The target is a stress-response A/B barrel domain-containing protein from Pseudonocardia.

Target sequence: MLSHTVLFRLRRPFDDEQRAEFVAALRTFAAEAPLTAGPMTVTVNLGVRDPANARFADAALSATFTDAETFTSYLKHPRHQVLATEVLEPACASWLSLQAEVS

The starting minibinder has 75 residues in three helices: SVVTEADIAYVKRSFRAAKRAVRNNGVPGDPRVQRLLRAIRRLIRRLERSGDDEERYRLVQEIRDNLADLLGQMF

Here is the predicted structure of the unmutated complex.
Amino acid sequence: MLSHTVLFRLRRPFDDEQRAEFVAALRTFAAEAPLTAGPMTVTVNLGVRDPANARFADAALSATFTDAETFTSYLKHPRHQVLATEVLEPACASWLSLQAEVS
Amino acid sequence: SVVTEADIAYVKRSFRAAKRAVRNNGVPGDPRVQRLLRAIRRLIRRLERSGDDEERYRLVQEIRDNLADLLGQMF
Repeated sequence: MLSHTVLFRLRRPFDDEQRAEFVAALRTFAAEAPLTAGPMTVTVNLGVRDPANARFADAALSATFTDAETFTSYLKHPRHQVLATEVLEPACASWLSLQAEVS
Repeated sequence: SVVTEADIAYVKRSFRAAKRAVRNNGVPGDPRVQRLLRAIRRLIRRLERSGDDEERYRLVQEIRDNLADLLGQMF
């Protein structure tokens, strides 16, 4: 099993409405995420740390996949392309991805 | 199927987004990323010069495939 986590940092400045819109778009994608081996989880920064510090993400997506081949197919899936170009790139200053083995 | 101006605008917009992602989140020195960037630029130039509907359709699909590969390097 492969675990995939992506941390997103939104472009500054943003207000609560923009953040809520971004999170809603992530949740909409996650509800119908293709090829996952279980639910895709959306998490949102709790605000405990200073958000001006670029080390801290604003939101995250997490999911598992059967294997690396399935994960590669997910990255190329049309729904993922739409997410990347229509939601992530316009809203995010950056993101960081991790693929890990789940035992 | 006939390639519309909206289809062309979409792939060009997607390429601009992908280029920004490479600068901000990718590995710009990676040979695979650079090869994909060059391939997509070449395909878009061919698309802009093409007047043949079948060729335009093939080019749009090939650009989309290369964009998928490039965006996959960013995640």

The site spans helices and strands of the target. The helical part includes charged and polar residues (K76, H80, Q81, T85, E86, E89) alongside nonpolar ones (F71, L75, V82, A84, L88), and the strands contribute H4, V6, A93, S94, W95, S97 and Q99. All structures here are predicted, and each effect comes from comparing modelled interfaces rather than from measurement.

The first design swaps R20M in the binder's first helix, and it is about as likely to bind, by the model, as the start. The swap trades a positive charge for a flexible nonpolar chain, but neither version can be placed reliably on the target, so there are no contacts to compare. The start remains the baseline.

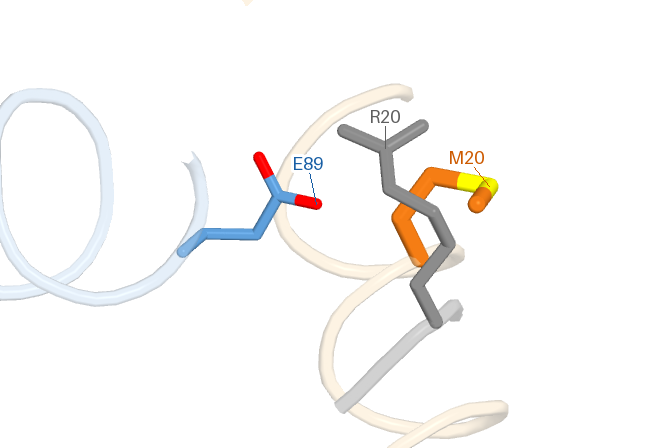
Binder swap R20M beside target E89, with the old side chain in gray, the new one in orange and the target in blue. Throughout, dashed lines are the polar contacts of just the one model drawn; the description keeps to bonds found in a majority of the models.

Pairing A21E in the first helix with A68H in the third gives a poorer predicted binder. Both swaps replace a methyl group with a larger polar side chain. With the binding position still unresolved, the loss cannot be traced to either, and both are dropped.

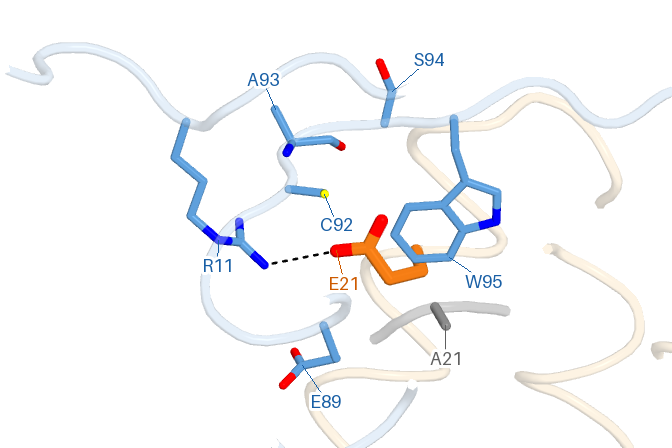
Binder swap A21E with target R11, E89 and C92 to W95.

With N25D, in the first helix, the design is expected to be a weaker binder. Aspartate keeps the shape of asparagine but adds a negative charge and gives up the side chain's hydrogen-bond donor. There is no dependable pose to show which matters, and N25 stays.

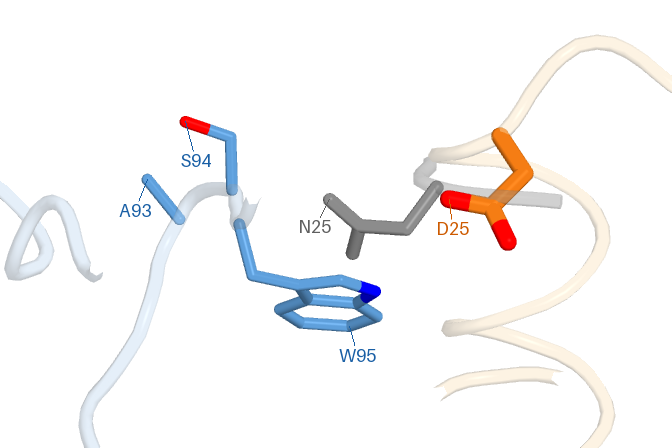
Binder swap N25D with target A93, S94 and W95.

S14Q and N24S, both in the first helix, make a better predicted binder. The design now settles into a defined position, with Q14 grazing target Q81 and T85, and S24 lightly meeting target A93 and S94. The shorter serine may let the helix approach the strand, although neither swap is tested alone. This design becomes the baseline.

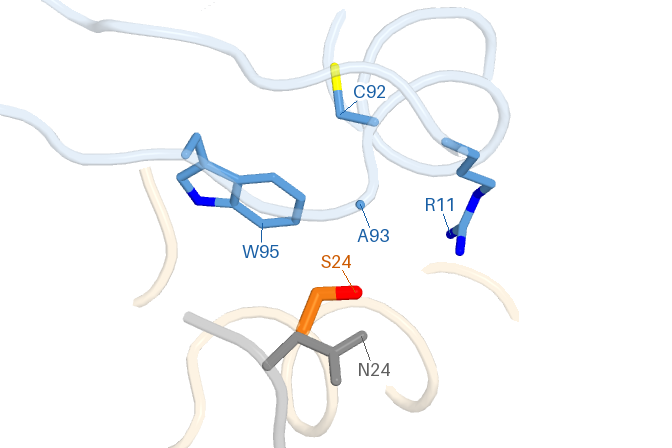
Binder swap N24S with target R11, C92, A93 and W95.

R20M returns, together with F75Y at the binder's C-terminus, and the model finds the design less likely to bind. In the baseline, R20 forms a salt bridge with target E89, and F75 nestles against target H80, A84, L88 and W95. Methionine cannot supply the charge, and tyrosine brings a hydroxyl into largely nonpolar surroundings. Either could explain why the pose becomes uncertain, and neither is kept.

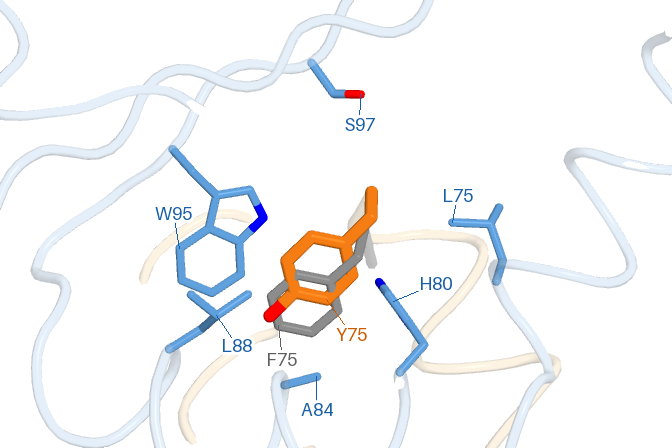
Binder swap F75Y among target L75, H80, A84, L88, W95 and S97.

A17W, in the first helix, yields a poorer predicted binder. The alanine rests against target T85, whereas the tryptophan design has no reliable placement. A bulky indole probably does not fit where the helices meet so closely, and the baseline keeps A17.

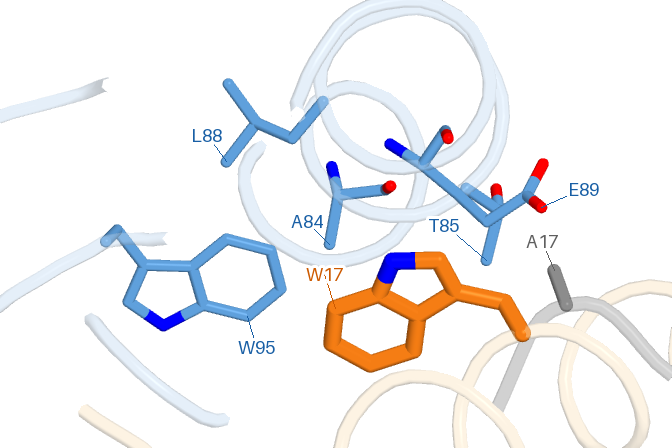
Binder swap A17W with target A84, T85, L88, E89 and W95.

The design combining Q14T, R20K and F75K is expected to be a much weaker binder. It has no settled pose and is discarded. Threonine shortens a side chain that only brushed target Q81 and T85, and lysine keeps the charge that paired with target E89. F75K is the sharpest chemical change, replacing a well-packed ring with a charged chain, which makes it the likeliest cause, though an unproven one.

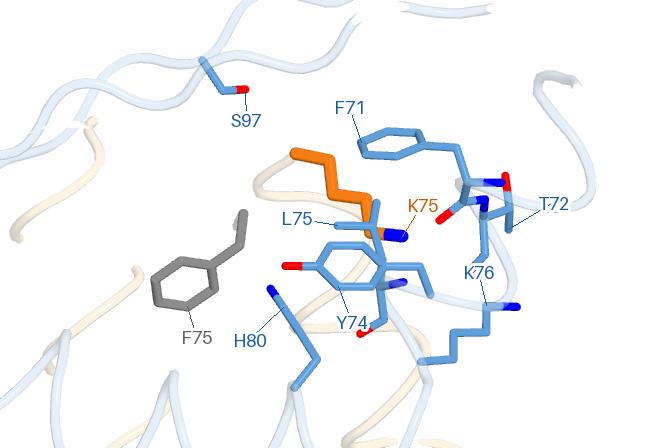
Binder swap F75K, laid onto the earlier design's pose, near target F71, L75, K76, H80 and S97.

L67I, in the third helix, makes the design more likely to bind, by the model. Leucine has no consistent contact with the target, while isoleucine just reaches target Q81. Elsewhere, binder M74 gains packing against target W95, and binder Y10 loses a hydrogen bond to target E86. The branching closer to the backbone may adjust how the third helix sits. I67 joins the baseline.

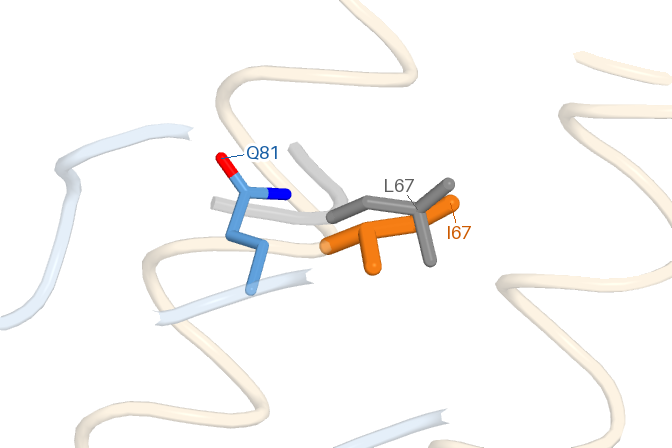
Binder swap L67I beside target Q81.

R20Q and N25Q in the first helix, with R64W in the third, give a far poorer predicted binder. In the baseline, R20 pairs with target E89, R64 skims target Q81, and N25 lies against target S94 and W95, hydrogen bonding to the latter's backbone. The swaps remove charges, add bulk and lengthen an amide whose reach may matter. The model no longer places the binder with confidence, the effects cannot be separated, and none of the swaps is retained.

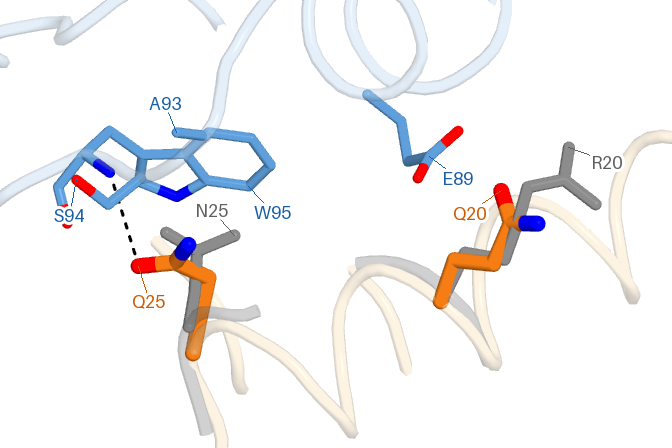
Binder swaps N25Q and R20Q with target E89, A93, S94 and W95.

With N25P alone, the model rates the design much less likely to bind. Proline cannot reproduce the asparagine's hydrogen bond to the backbone of target W95, and it tends to distort a helix. Either could account for the loss of a defined pose. The earlier N25D result also fits a need for the amide, which stays.

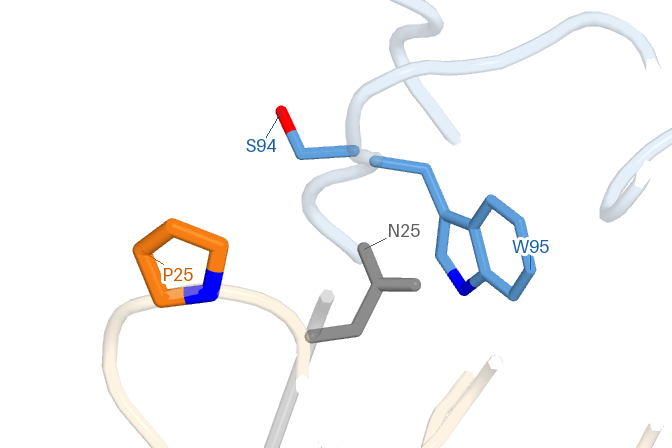
Binder swap N25P, laid onto the earlier design's pose, beside target S94 and W95.

Y10F in the first helix and A68L in the third produce a much poorer predicted binder. Baseline Y10 makes glancing contact with target V82 and E86, and A68 fits against target K76 and Q81. Phenylalanine lacks the hydroxyl that can bond to E86, and leucine may crowd a tight spot, as histidine may have earlier. The new pose is too uncertain to decide between these, and the baseline stands.

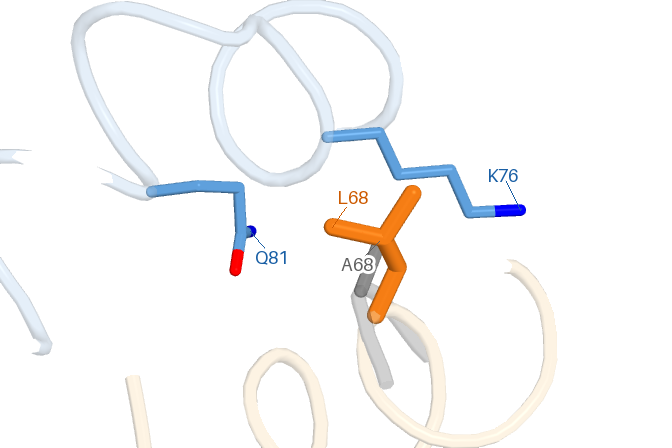
Binder swap A68L with target K76 and Q81.

D30K reverses a charge in the loop after the first helix, and the design is expected to be a stronger binder. Neither residue keeps contact with the target, yet binder Y10 regains its hydrogen bond to target E86, and binder A21 now presses against target E89. The effect appears indirect, perhaps through loop shape or longer-range attraction to these acidic residues. K30 is carried forward.

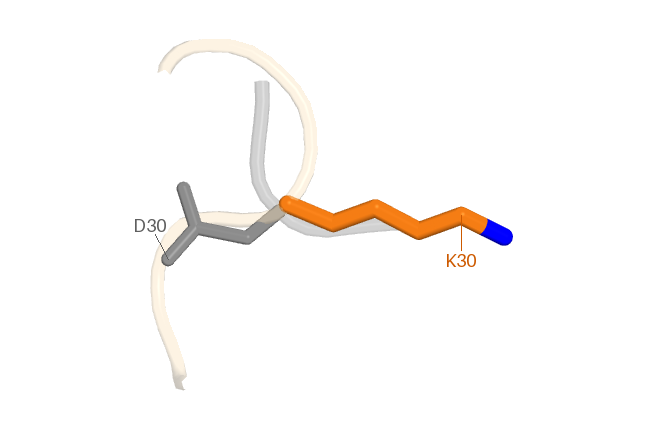
Binder swap D30K, with no target residue close enough to draw.

K19A in the first helix, P28A in the following loop and D65S in the third helix together make a far better predicted binder. None of these positions has a lasting contact with the target before or after, and binder D69 even loses its salt bridge to target K76. The contacts do not explain the gain, and no single swap can be credited. All three enter the baseline.

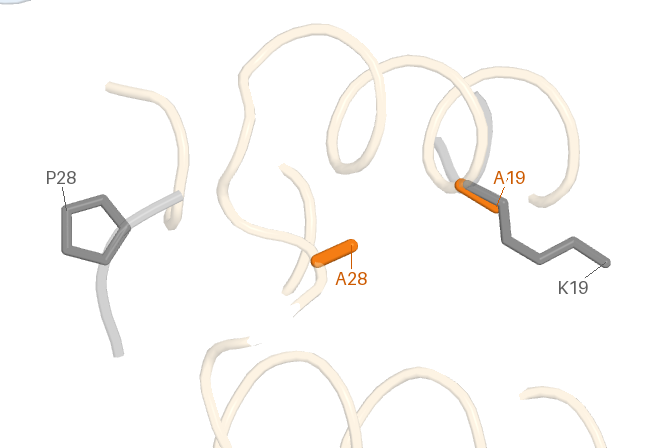
Binder swaps K19A and P28A, with no target residue near enough to show.

R64M, in the third helix, leaves the design far less likely to bind, by the model. The arginine only grazes target Q81, yet with methionine the binder has no clear placement. So light a contact does not explain the size of the loss, though the charge or polarity may matter in itself. R64 is retained.

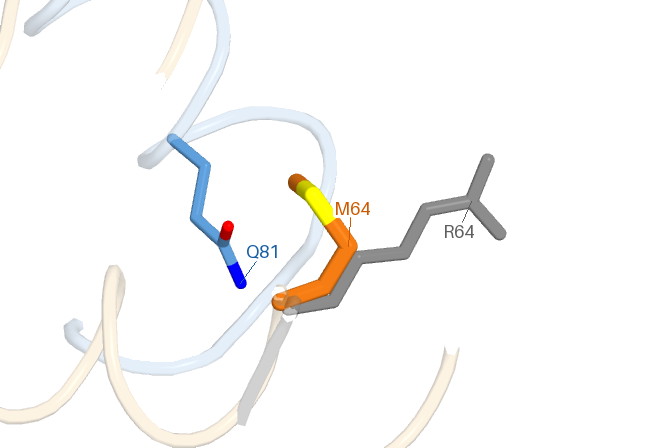
Binder swap R64M, laid onto the earlier design's pose, beside target Q81.

Combining L37I in the second helix with Q61A and R64N in the third gives a poorer predicted binder. Positions 37 and 61 still make no regular target contact, N64 brushes target Q81 as arginine did, and binder Q14 gains packing and a hydrogen bond with target T85. Added contacts therefore need not mean a better design. Losing R64 is a plausible cause, given R64M, but is not isolated here. The baseline is unchanged.

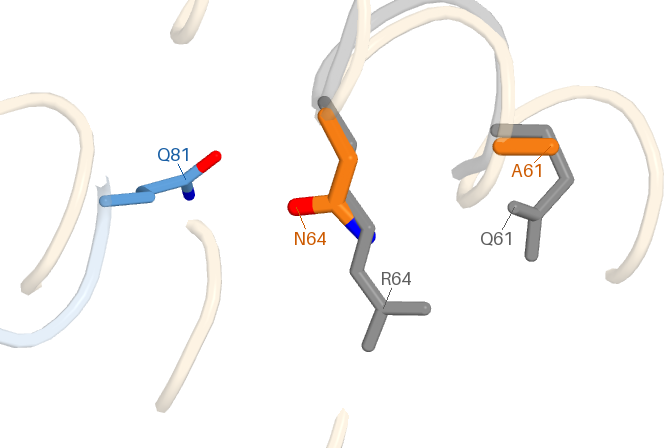
Binder swaps R64N and Q61A with target Q81.

With R20H, the design is expected to be a far weaker binder. Histidine still lies against target E89 and hydrogen bonds to it, but the salt bridge is gone, and binder S24 loses its hydrogen bond to the backbone of target A93. A shorter, mostly neutral side chain seems a poor substitute in this pose, so R20 stays. R20M may have been harmless at the start because there was no settled interface to disturb.

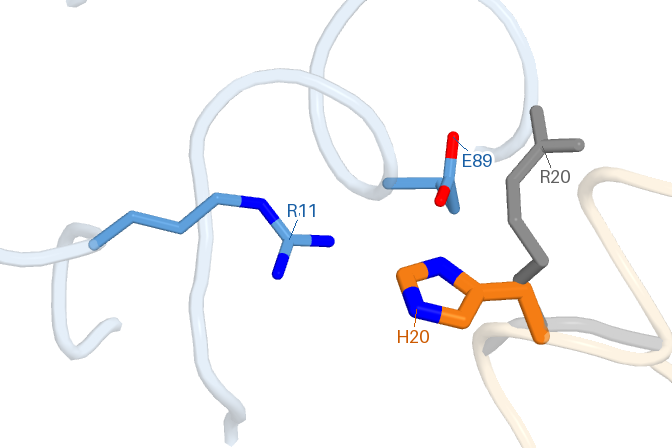
Binder swap R20H with target R11 and E89.

The best design overall carries S14Q, K19A, N24S, P28A, D30K, D65S and L67I. It is a far better predicted binder than the start, and its interface is modelled with confidence.

Final sequence: SVVTEADIAYVKRQFRAAARAVRSNGVAGKPRVQRLLRAIRRLIRRLERSGDDEERYRLVQEIRSNIADLLGQMF

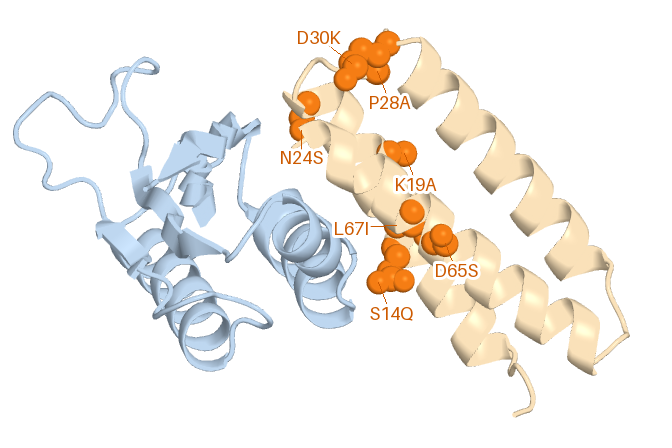
The final complex, with the target in pale blue, the binder in pale orange and side chains that differ from the start as orange spheres.

Against this target, the predictions favor a first helix that combines specific polar contacts with small packing residues. Binder Y10 hydrogen bonds to target E86, and R20 offers a long, positive side chain to target E89. The short polar side chains of binder S24 and N25 bond to the target backbone at A93 and W95, respectively. Among them, binder A17 fits against target T85 and E89, and A21 against target E89 and W95.

From the third helix and C-terminus, they favor nonpolar packing: binder A68 on target K76, L71 on target Q81, A84 and T85, and M74 on target W95. Binder F75 sets its ring among target V6, L75, H80, A84, L88 and W95. Backbone hydrogen bonds also tie binder M74 to target W95, and F75 to target S97 and Q99.

The predictions argue against tryptophan at binder position 17, histidine at 20, proline or aspartate at 25, and replacing R64. Larger residues at 21 and 68, more polar ones at 75 and loss of the Y10 hydroxyl also look unfavorable, though that evidence comes only from combined swaps. Positions away from the interface deserve attention too, since the largest predicted gain comes from swaps with no steady hold on the target.